The target is a DUF3993 domain-containing protein from Lentibacillus.

Target sequence: MSAVPQADNHQKSQAINAKSGAAERKGFQEELSHDQIVSLTDQFMDTILQETDETNKVVQFDTKAGLLNEFTKITTKEVASGYVDFYFREESDGLYIKPTETPPWFQESNGYDMIQKDNKTMKVVQENTTALYGTYTIKLEFTWQENQWYITNIIHE

Starting design, a 75-residue minibinder: MKSKSELILEVLEEHVEKSQRRKEMEEIKERLLKGGIESLSEEDFEKIRKALESFIEGTGAESAKKVYKRLFVEQ

Modelled complex:
């Protein structure tokens, strides 16, 4: 079988690309699924929960900048910086976790509202009740960029 | 109203995620789930008390103060 890459593709002037490209980009953007929300929020929490030694020294990163760069796989530095500053203390010899509580967080087994904010951004709003925190609301924004979803805003209420 | 066991489980689960106390809290949680509240030692209760005190100090949460009172003040 010969896969003939037909020379009939010579025409550069097949200029239906602009309209087709816009429709294809919209059609190629994945919907934000429950599994993606769980995966991103779990990865965010896992990135906060760094492995440490007995003195609370972080094993994998020596600086806040290094940890912030790790966060950029799933979120922005703007979102992550507040958490890095809150949970970590940088010293000349490394990075240390502050022994404090995890934030009130997304609960994968509980319901939530999804609200389209714009073509690329979804807002997720979840109200939870726990014995320790009482009733709290977490608001997350996810933005489609570079063929994936990123956490682009987190609000605790 | 949640039982004392359910409240203890919530304290343990909240603190399981911290690497500093993760192993201790996981061990206590496993004992609670397997053998109920009577399986917990005095040392286990002191660890739970300290964890909840730390939570209250860090967050100021009124709900957590009520849990503390229920577990360690009221009989």
């Amino acid at each position: 079988m010969s896969a003939v890459p037909q020379a009939d593709n010579h025409q550069k002037s097949q200029a239906i690309n602009a309209k087709s490209g816009a429709a294809e980009r919209k059609g190629f953007q994945e919907e934000l699924s429950h599994d993606q929300i769980v995966s991103l929020t779990d990865q965010f929490m896992d990135t906060i929960l760094q492995e440490t030694d007995e003195t609370n020294k972080v094993v994998q990163f020596d600086t806040k900048a290094g940890l912030l760069n790790e966060f950029t796989k799933i979120t922005t530095k703007e979102v992550a910086s507040g958490y890095v500053d809150f949970y970590f203390r940088e010293e000349s010899d490394g990075l240390y976790i502050k022994p404090t509580e995890t934030p009130p967080w997304f609960q994968e087994s509980n319901g939530y509202d999804m609200i389209q904010k714009d073509n690329k951004t979804m807002k997720v709003v979840q109200e939870n009740t726990t014995a320790l925190y009482g009733t709290y609301t977490i608001k997350l924004e996810f933005t489609w960029q570079e063929n994936q979803w990123y956490i682009t805003n987190i609000i605790h209420e | 109203m949640k039982s004392k066991s359910e409240l203890i489980l919530e304290v343990l689960e909240e603190h399981v995620e911290k690497s500093q106390r993760r192993k201790e809290m996981e061990e206590i949680k496993e004992r609670l789930l397997k053998g109920g509240i009577e399986s917990l030692s005095e040392e286990d209760f002191e660890k739970i008390r300290k964890a909840l005190e730390s939570f209250i100090e860090g967050t100021g949460a009124e709900s957590a103060k009520k849990v503390y009172k229920r577990l360690f003040v009221e009989q």

Every structure and every change in binding described here is a computed prediction, and none has been measured.

Round 1 makes the edit F55Y, in the binder's third helix, and it comes out behind the starting design in the prediction. The edit adds a hydroxyl to an aromatic ring. Neither version can be placed reliably on the target, so there are no contacts to explain the difference. The starting design remains the baseline.

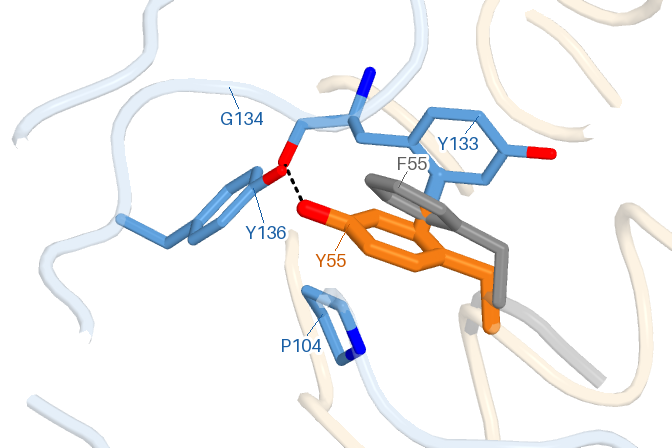
F55Y near target Pro104, Tyr133 and Tyr136, with the old binder laid onto the new pose, the old side chain in gray, the new one in orange and target residues in blue. Each close-up shows one of several predicted models, with close polar atoms joined by dashes; only those that persist from model to model count as bonds in the text.

In round 2 the edit is S63Q, in the fourth helix, and predicted binding is weaker. A small polar side chain becomes a longer one, but the binder's position on the target is still uncertain and the cause cannot be traced. The serine stays.

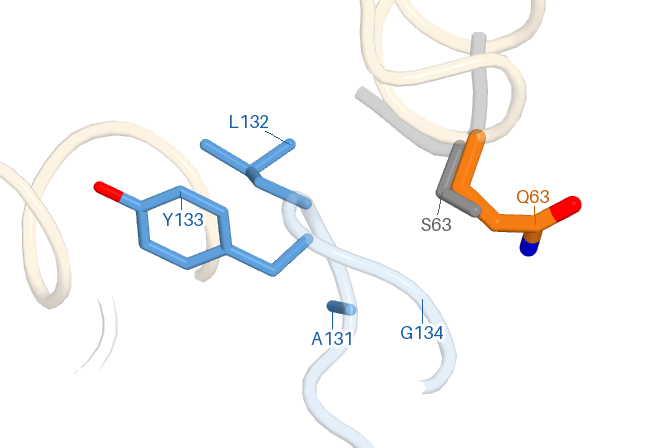
S63Q beside target residues Ala131 to Gly134.

Round 3 brings G58R to the third helix and comes out ahead in the prediction. The binder now has a credible placement, in which its Arg58 lies against target Thr100 and Glu101 and forms a salt bridge with the glutamate. Glycine has no side chain to offer here, so a long, positively charged one plausibly helps locate the binder on this target loop. Arginine also generally suits a helix better than glycine. G58R enters the baseline.

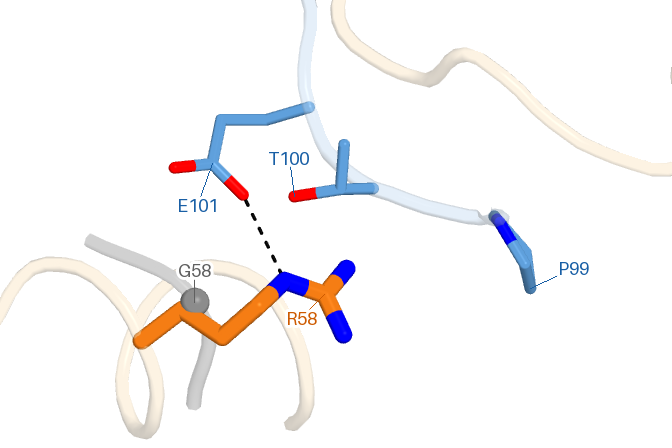
G58R with target Pro99, Thr100 and Glu101.

With A61K in round 4, predicted binding is much weaker. Binder Ala61, in the loop between the third and fourth helices, only grazes target Leu132, and with lysine there the complex is no longer well defined. A long, charged side chain is probably hard to accommodate so near the leucine. The edit is dropped.

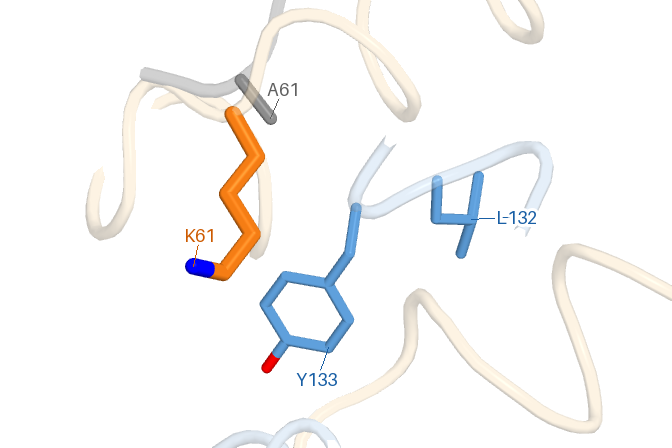
A61K laid onto the earlier design's pose, near target Leu132 and Tyr133.

Round 5 tries V16P, in the loop after the first helix, and predicted binding is essentially unchanged. Binder Val16 rests against target Leu49, Ile97 and Thr102 and shares a backbone hydrogen bond with Thr100. Proline, which stiffens the loop and has no backbone NH, contacts target Glu101 instead. The exchange brings no clear benefit, so the baseline keeps valine.

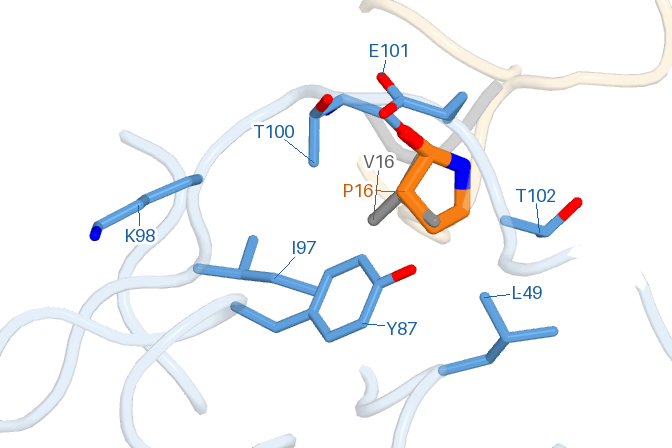
V16P among target Leu49, Ile97, Thr100, Glu101 and Thr102.

Round 6 makes K18N in the same loop, and the design comes out far ahead in the prediction. Binder Lys18 only brushes target Thr52, Glu54 and Asn56, whereas the shorter, neutral asparagine settles against Glu54 and Asn56. Elsewhere, binder Glu10 gains a hydrogen bond to the backbone of target Leu132, and binder Arg22 gains one to the backbone of target Leu49. The benefit may therefore come from better seating of the whole binder as much as from the local fit. The baseline becomes G58R+K18N.

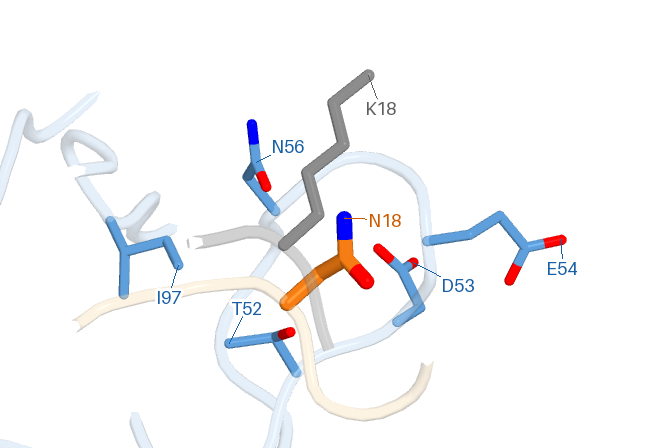
K18N with target Thr52, Asp53, Glu54 and Asn56.

F55A, in round 7, makes predicted binding much weaker. In the baseline, binder Phe55 presses against target Glu101, Leu132 and Tyr133, and its backbone hydrogen-bonds to Glu101. Cutting the side chain to a methyl group leaves the binder without a dependable placement. Alanine could make the same backbone bond, so the missing ring is the likelier cause. Phenylalanine is retained.

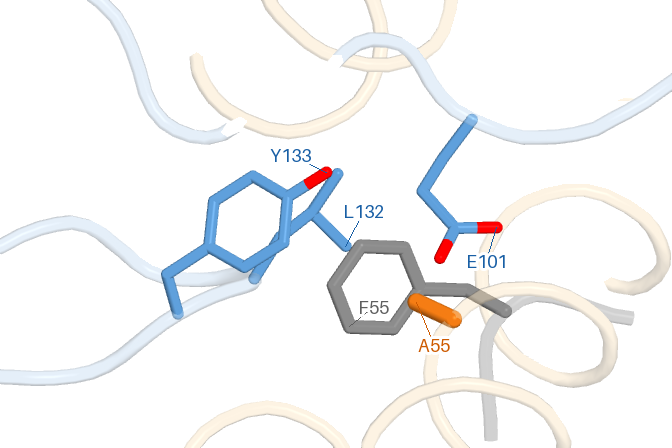
F55A facing target Glu101, Leu132 and Tyr133.

Round 8 repeats F55Y on the current baseline, where it falls far behind in the prediction. Tyrosine still meets target Glu101, Leu132 and Tyr133, but the backbone hydrogen bond to Glu101 is gone. Binder Val11 also leaves target Leu132, and binder Arg22 loses its packing and hydrogen bond with target Leu49. A new bond from binder Ser63 to the backbone of target Leu132 does not compensate. The added hydroxyl seems to disturb the fit well beyond its own site, and the edit is set aside.

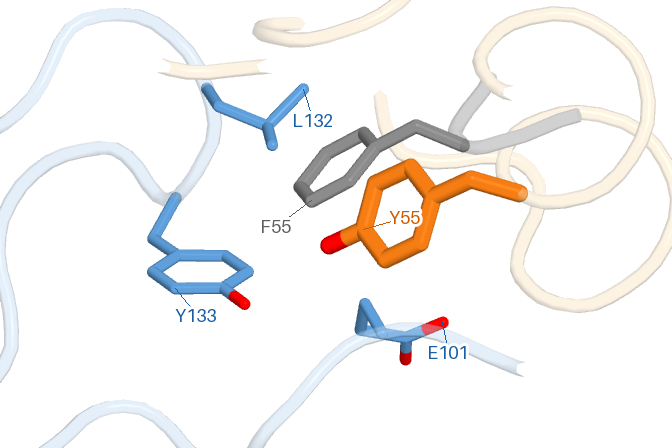
F55Y with target Glu101, Leu132 and Tyr133.

In round 9, S63D gives much weaker predicted binding. Binder Ser63 sits in light contact with the target loop from Ala131 to Gly134, and the aspartate variant cannot be positioned with confidence. That stretch has no positive side chain to pair with a carboxylate, so the charge is probably costly to bury, and the added bulk may also matter. The baseline is unchanged.

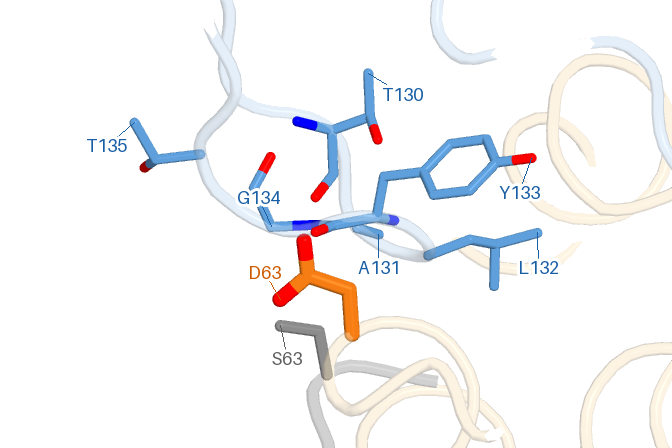
S63D laid onto the earlier design's pose, along target residues Thr130 to Thr135.

Round 10 puts E17M in the loop after the first helix and comes out about level in the prediction. Binder Glu17 hardly reaches target Thr52, Ile97 and Pro99, while methionine nestles into a largely hydrophobic patch of target Ile48, Tyr87, Phe88, Ile97 and Thr100. Binder His15 also picks up target Met45, Leu49 and Thr102. In exchange, binder Glu10 loses its hydrogen bond to target Leu132, and binder Val16 loses both its contact with target Tyr87 and its backbone bond with Thr100. Gains and losses appear to cancel, and the edit is not carried forward.

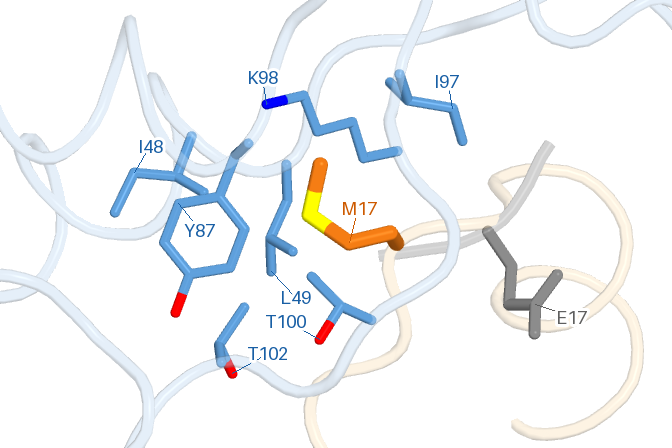
E17M among target Ile48, Tyr87, Ile97 and Thr100.

The edit in round 11 is A64L, in the fourth helix, and it lands far behind in the prediction. Binder Ala64 lies directly against target Leu132, and with leucine in its place no reliable complex emerges. Both side chains are nonpolar, which points to size: there seems to be room for a methyl group and little more. Alanine stays.

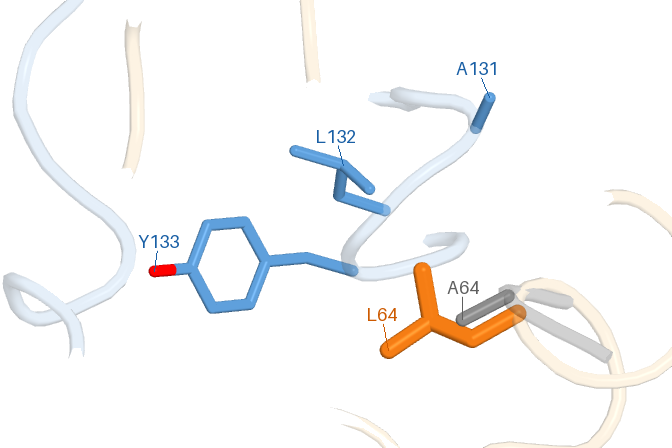
A64L beside target Ala131, Leu132 and Tyr133.

Round 12 returns to V16P, now on the G58R+K18N baseline, and predicted binding is stronger. Here binder Val16 contacts target Tyr87 and Ile97 and pairs its backbone with Thr100. With proline the binder shifts, so that Pro16 lies against target Leu132 and Tyr133 and its carbonyl accepts a backbone hydrogen bond from Thr102. Binder Glu10 gives up its contacts with target Thr130 and Ala131, and binder Glu14, a helical turn further on, gains hydrogen bonds to both.

The rigid proline may favor a loop shape that suits this new seating. The same edit makes no clear difference in round 5, so its value appears to depend on having asparagine at binder position 18. The baseline is now G58R+K18N+V16P.

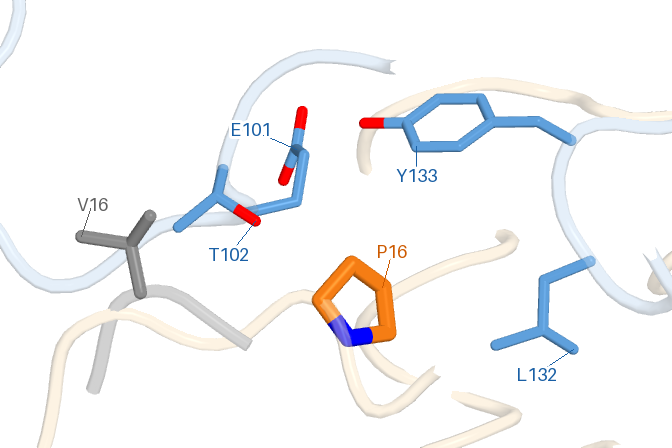
V16P with target Glu101, Thr102, Leu132 and Tyr133, the old binder laid onto the new pose.

For F55I in round 13, predicted binding is far weaker. Binder Phe55 still covers target Glu101, Leu132 and Tyr133 after the shift, while the isoleucine variant has no settled position. Hydrophobic character alone does not seem to be enough. Together with the alanine and tyrosine results, this suggests a site that suits a flat ring without a polar tip. The baseline keeps its phenylalanine.

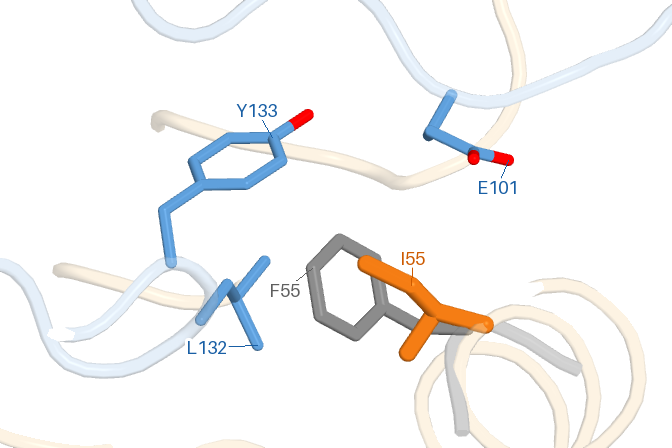
F55I next to target Glu101, Leu132 and Tyr133.

Round 14 tests P16Q, which comes out far behind in the prediction. Glutamine keeps the backbone pairing with target Thr102, but it lies against Leu49 and Thr102 and gives up proline's contacts with Leu132 and Tyr133. Although binder His15 now reaches target Leu132, binder Glu17 comes close to the like charge of target Glu101. Binder Asn18 and Thr59 also lose their packing against target Thr100 and Glu101, respectively. A more flexible loop probably rearranges into a poorer fit, and proline is kept.

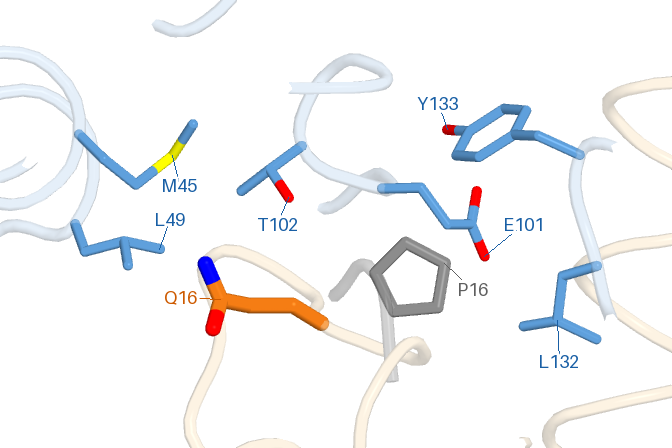
P16Q among target Leu49, Glu101, Thr102, Leu132 and Tyr133.

In round 15, L52Q in the third helix leaves predicted binding much weaker. Binder Leu52 is part of the nonpolar cluster around target Leu132, and the glutamine variant cannot be placed reliably. An amide here would probably be shielded from water without a hydrogen-bonding partner. The edit is discarded.

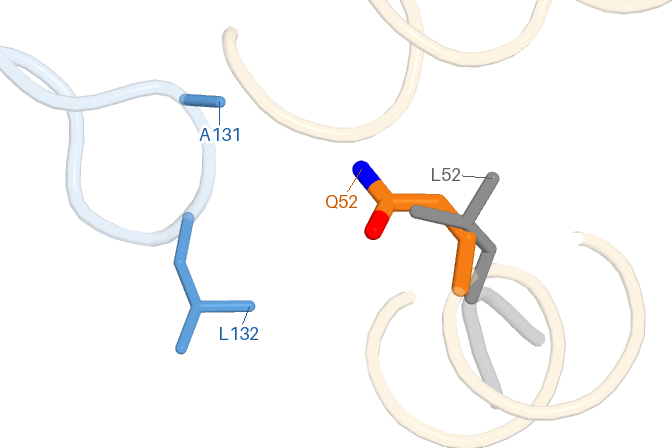
L52Q near target Ala131 and Leu132.

Round 16 makes E14M, in the first helix, and the variant trails far behind in the prediction. Binder Glu14 hydrogen-bonds to target Thr130 and to the backbone of Ala131, Leu132 and Tyr133, while also resting against Thr130 and Leu132. Methionine keeps only the contact with Leu132. The binder shifts, bringing its Glu10 back to target Ala131, and its Pro16 and Asn18 lose their backbone pairing with target Thr102 and Thr100. The carboxylate seems to hold the wider interface in register, which a nonpolar chain of similar length cannot do. Glutamate stays.

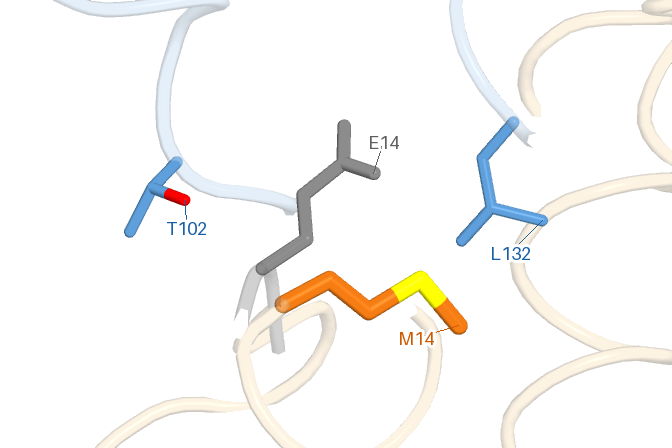
E14M with target Thr102 and Leu132, the old binder laid onto the new pose.

With L52S in round 17, the design comes out far behind in the prediction. Where binder Leu52 reaches target Leu132, serine offers only a short polar group, and the binder's placement becomes uncertain. Since the longer glutamine also fares badly, the shared cause is probably the loss of nonpolar packing, against the target or within the binder's own fold. Leucine remains in the baseline.

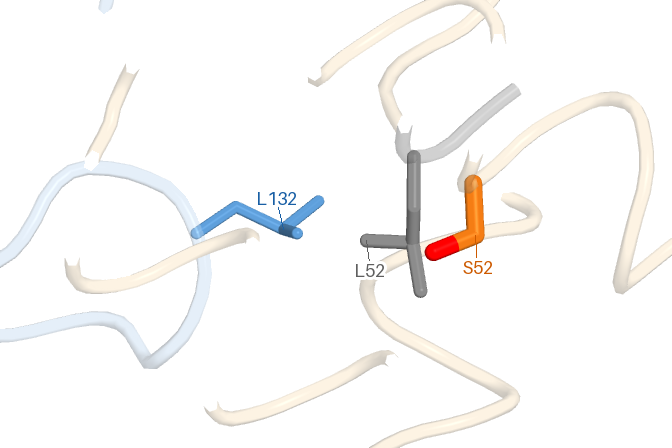
L52S opposite target Leu132.

Round 18 tries N18R, and predicted binding is much weaker. In the baseline, binder Asn18 lies along target Pro99 and Thr100, bonds through its side chain to the backbone of Lys98 and Thr100, and pairs its own backbone with Thr100. Arginine reaches further, bonding to the backbone of target Ile48, Tyr87 and Lys98 and spreading across a patch that includes Leu49 and Ile97. Binder Arg58 also gains a hydrogen bond to target Thr100.

However, binder Glu14 loses its bonds to target Ala131 and Tyr133, and the binder loop's backbone pairing with target Thr100 and Thr102 disappears. The long side chain appears to win its contacts at the expense of more valuable ones, so asparagine is retained.

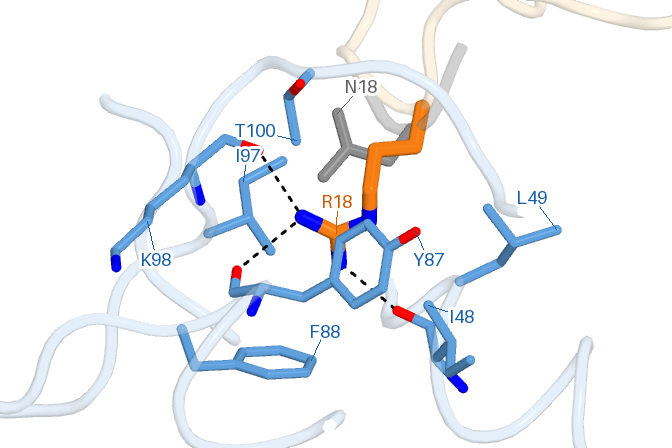
N18R among target Ile48, Leu49, Tyr87, Ile97, Lys98 and Thr100.

In round 19, E14Y comes out far behind in the prediction. Tyrosine lies against target Glu101 and makes none of glutamate's hydrogen bonds to the Thr130 to Tyr133 loop. The binder shifts, its Glu10 returns to target Thr130 and Ala131, and its Pro16 and Asn18 lose hydrogen bonds to target Thr102 and Lys98, respectively. The resemblance to E14M supports the idea that the carboxylate anchors this arrangement. The edit is not kept.

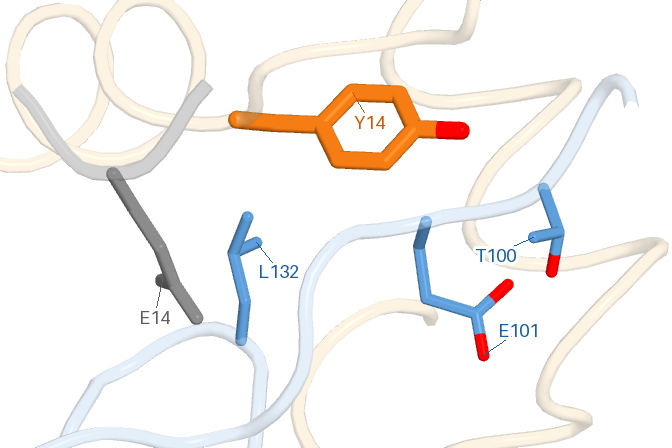
E14Y with target Thr100, Glu101 and Leu132, the old binder laid onto the new pose.

The best design overall is V16P+K18N+G58R. Its predicted binding is far stronger than that of the starting design, and its interface is modelled with confidence.

Final sequence: MKSKSELILEVLEEHPENSQRRKEMEEIKERLLKGGIESLSEEDFEKIRKALESFIERTGAESAKKVYKRLFVEQ

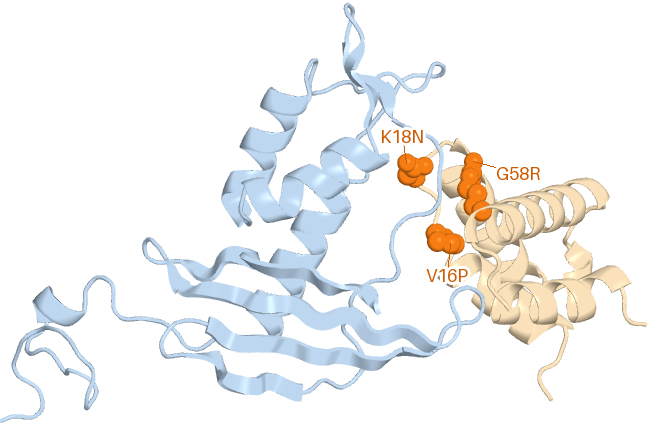
The whole final complex, with the target in pale blue, the binder in pale orange and the side chains of V16P+K18N+G58R as orange spheres.

The predictions favor a binder that engages two target loops, Lys98 to Thr102 and Thr130 to Tyr133, and surrounds target Leu132 with closely fitted nonpolar groups. On the binder, that means leucine at 52, a plain aromatic ring at 55 and a small alanine at 64. Proline at 16 joins this group when position 18 is asparagine.

The favored polar contacts go mostly to the target's backbone. Binder Glu14 holds the loop that carries target Leu132, while binder Pro16 and the short amide of Asn18 align with the other loop. Binder Arg58 lies across target Thr100 and Glu101, and in the final model it hydrogen-bonds to the backbone of Pro99 rather than forming its earlier salt bridge.

The predictions disfavor polar side chains at binder position 52, a missing or hydroxylated ring at 55, lysine at 61, larger side chains at 63 and 64, glutamine for proline at 16, and loss of the carboxylate at 14. Reaching toward target Ile48 and Tyr87 with longer side chains brings no predicted gain from binder position 17 and a large loss from 18. In both cases existing hydrogen bonds to the target's backbone are given up, so the predictions favor preserving those bonds over adding contact area.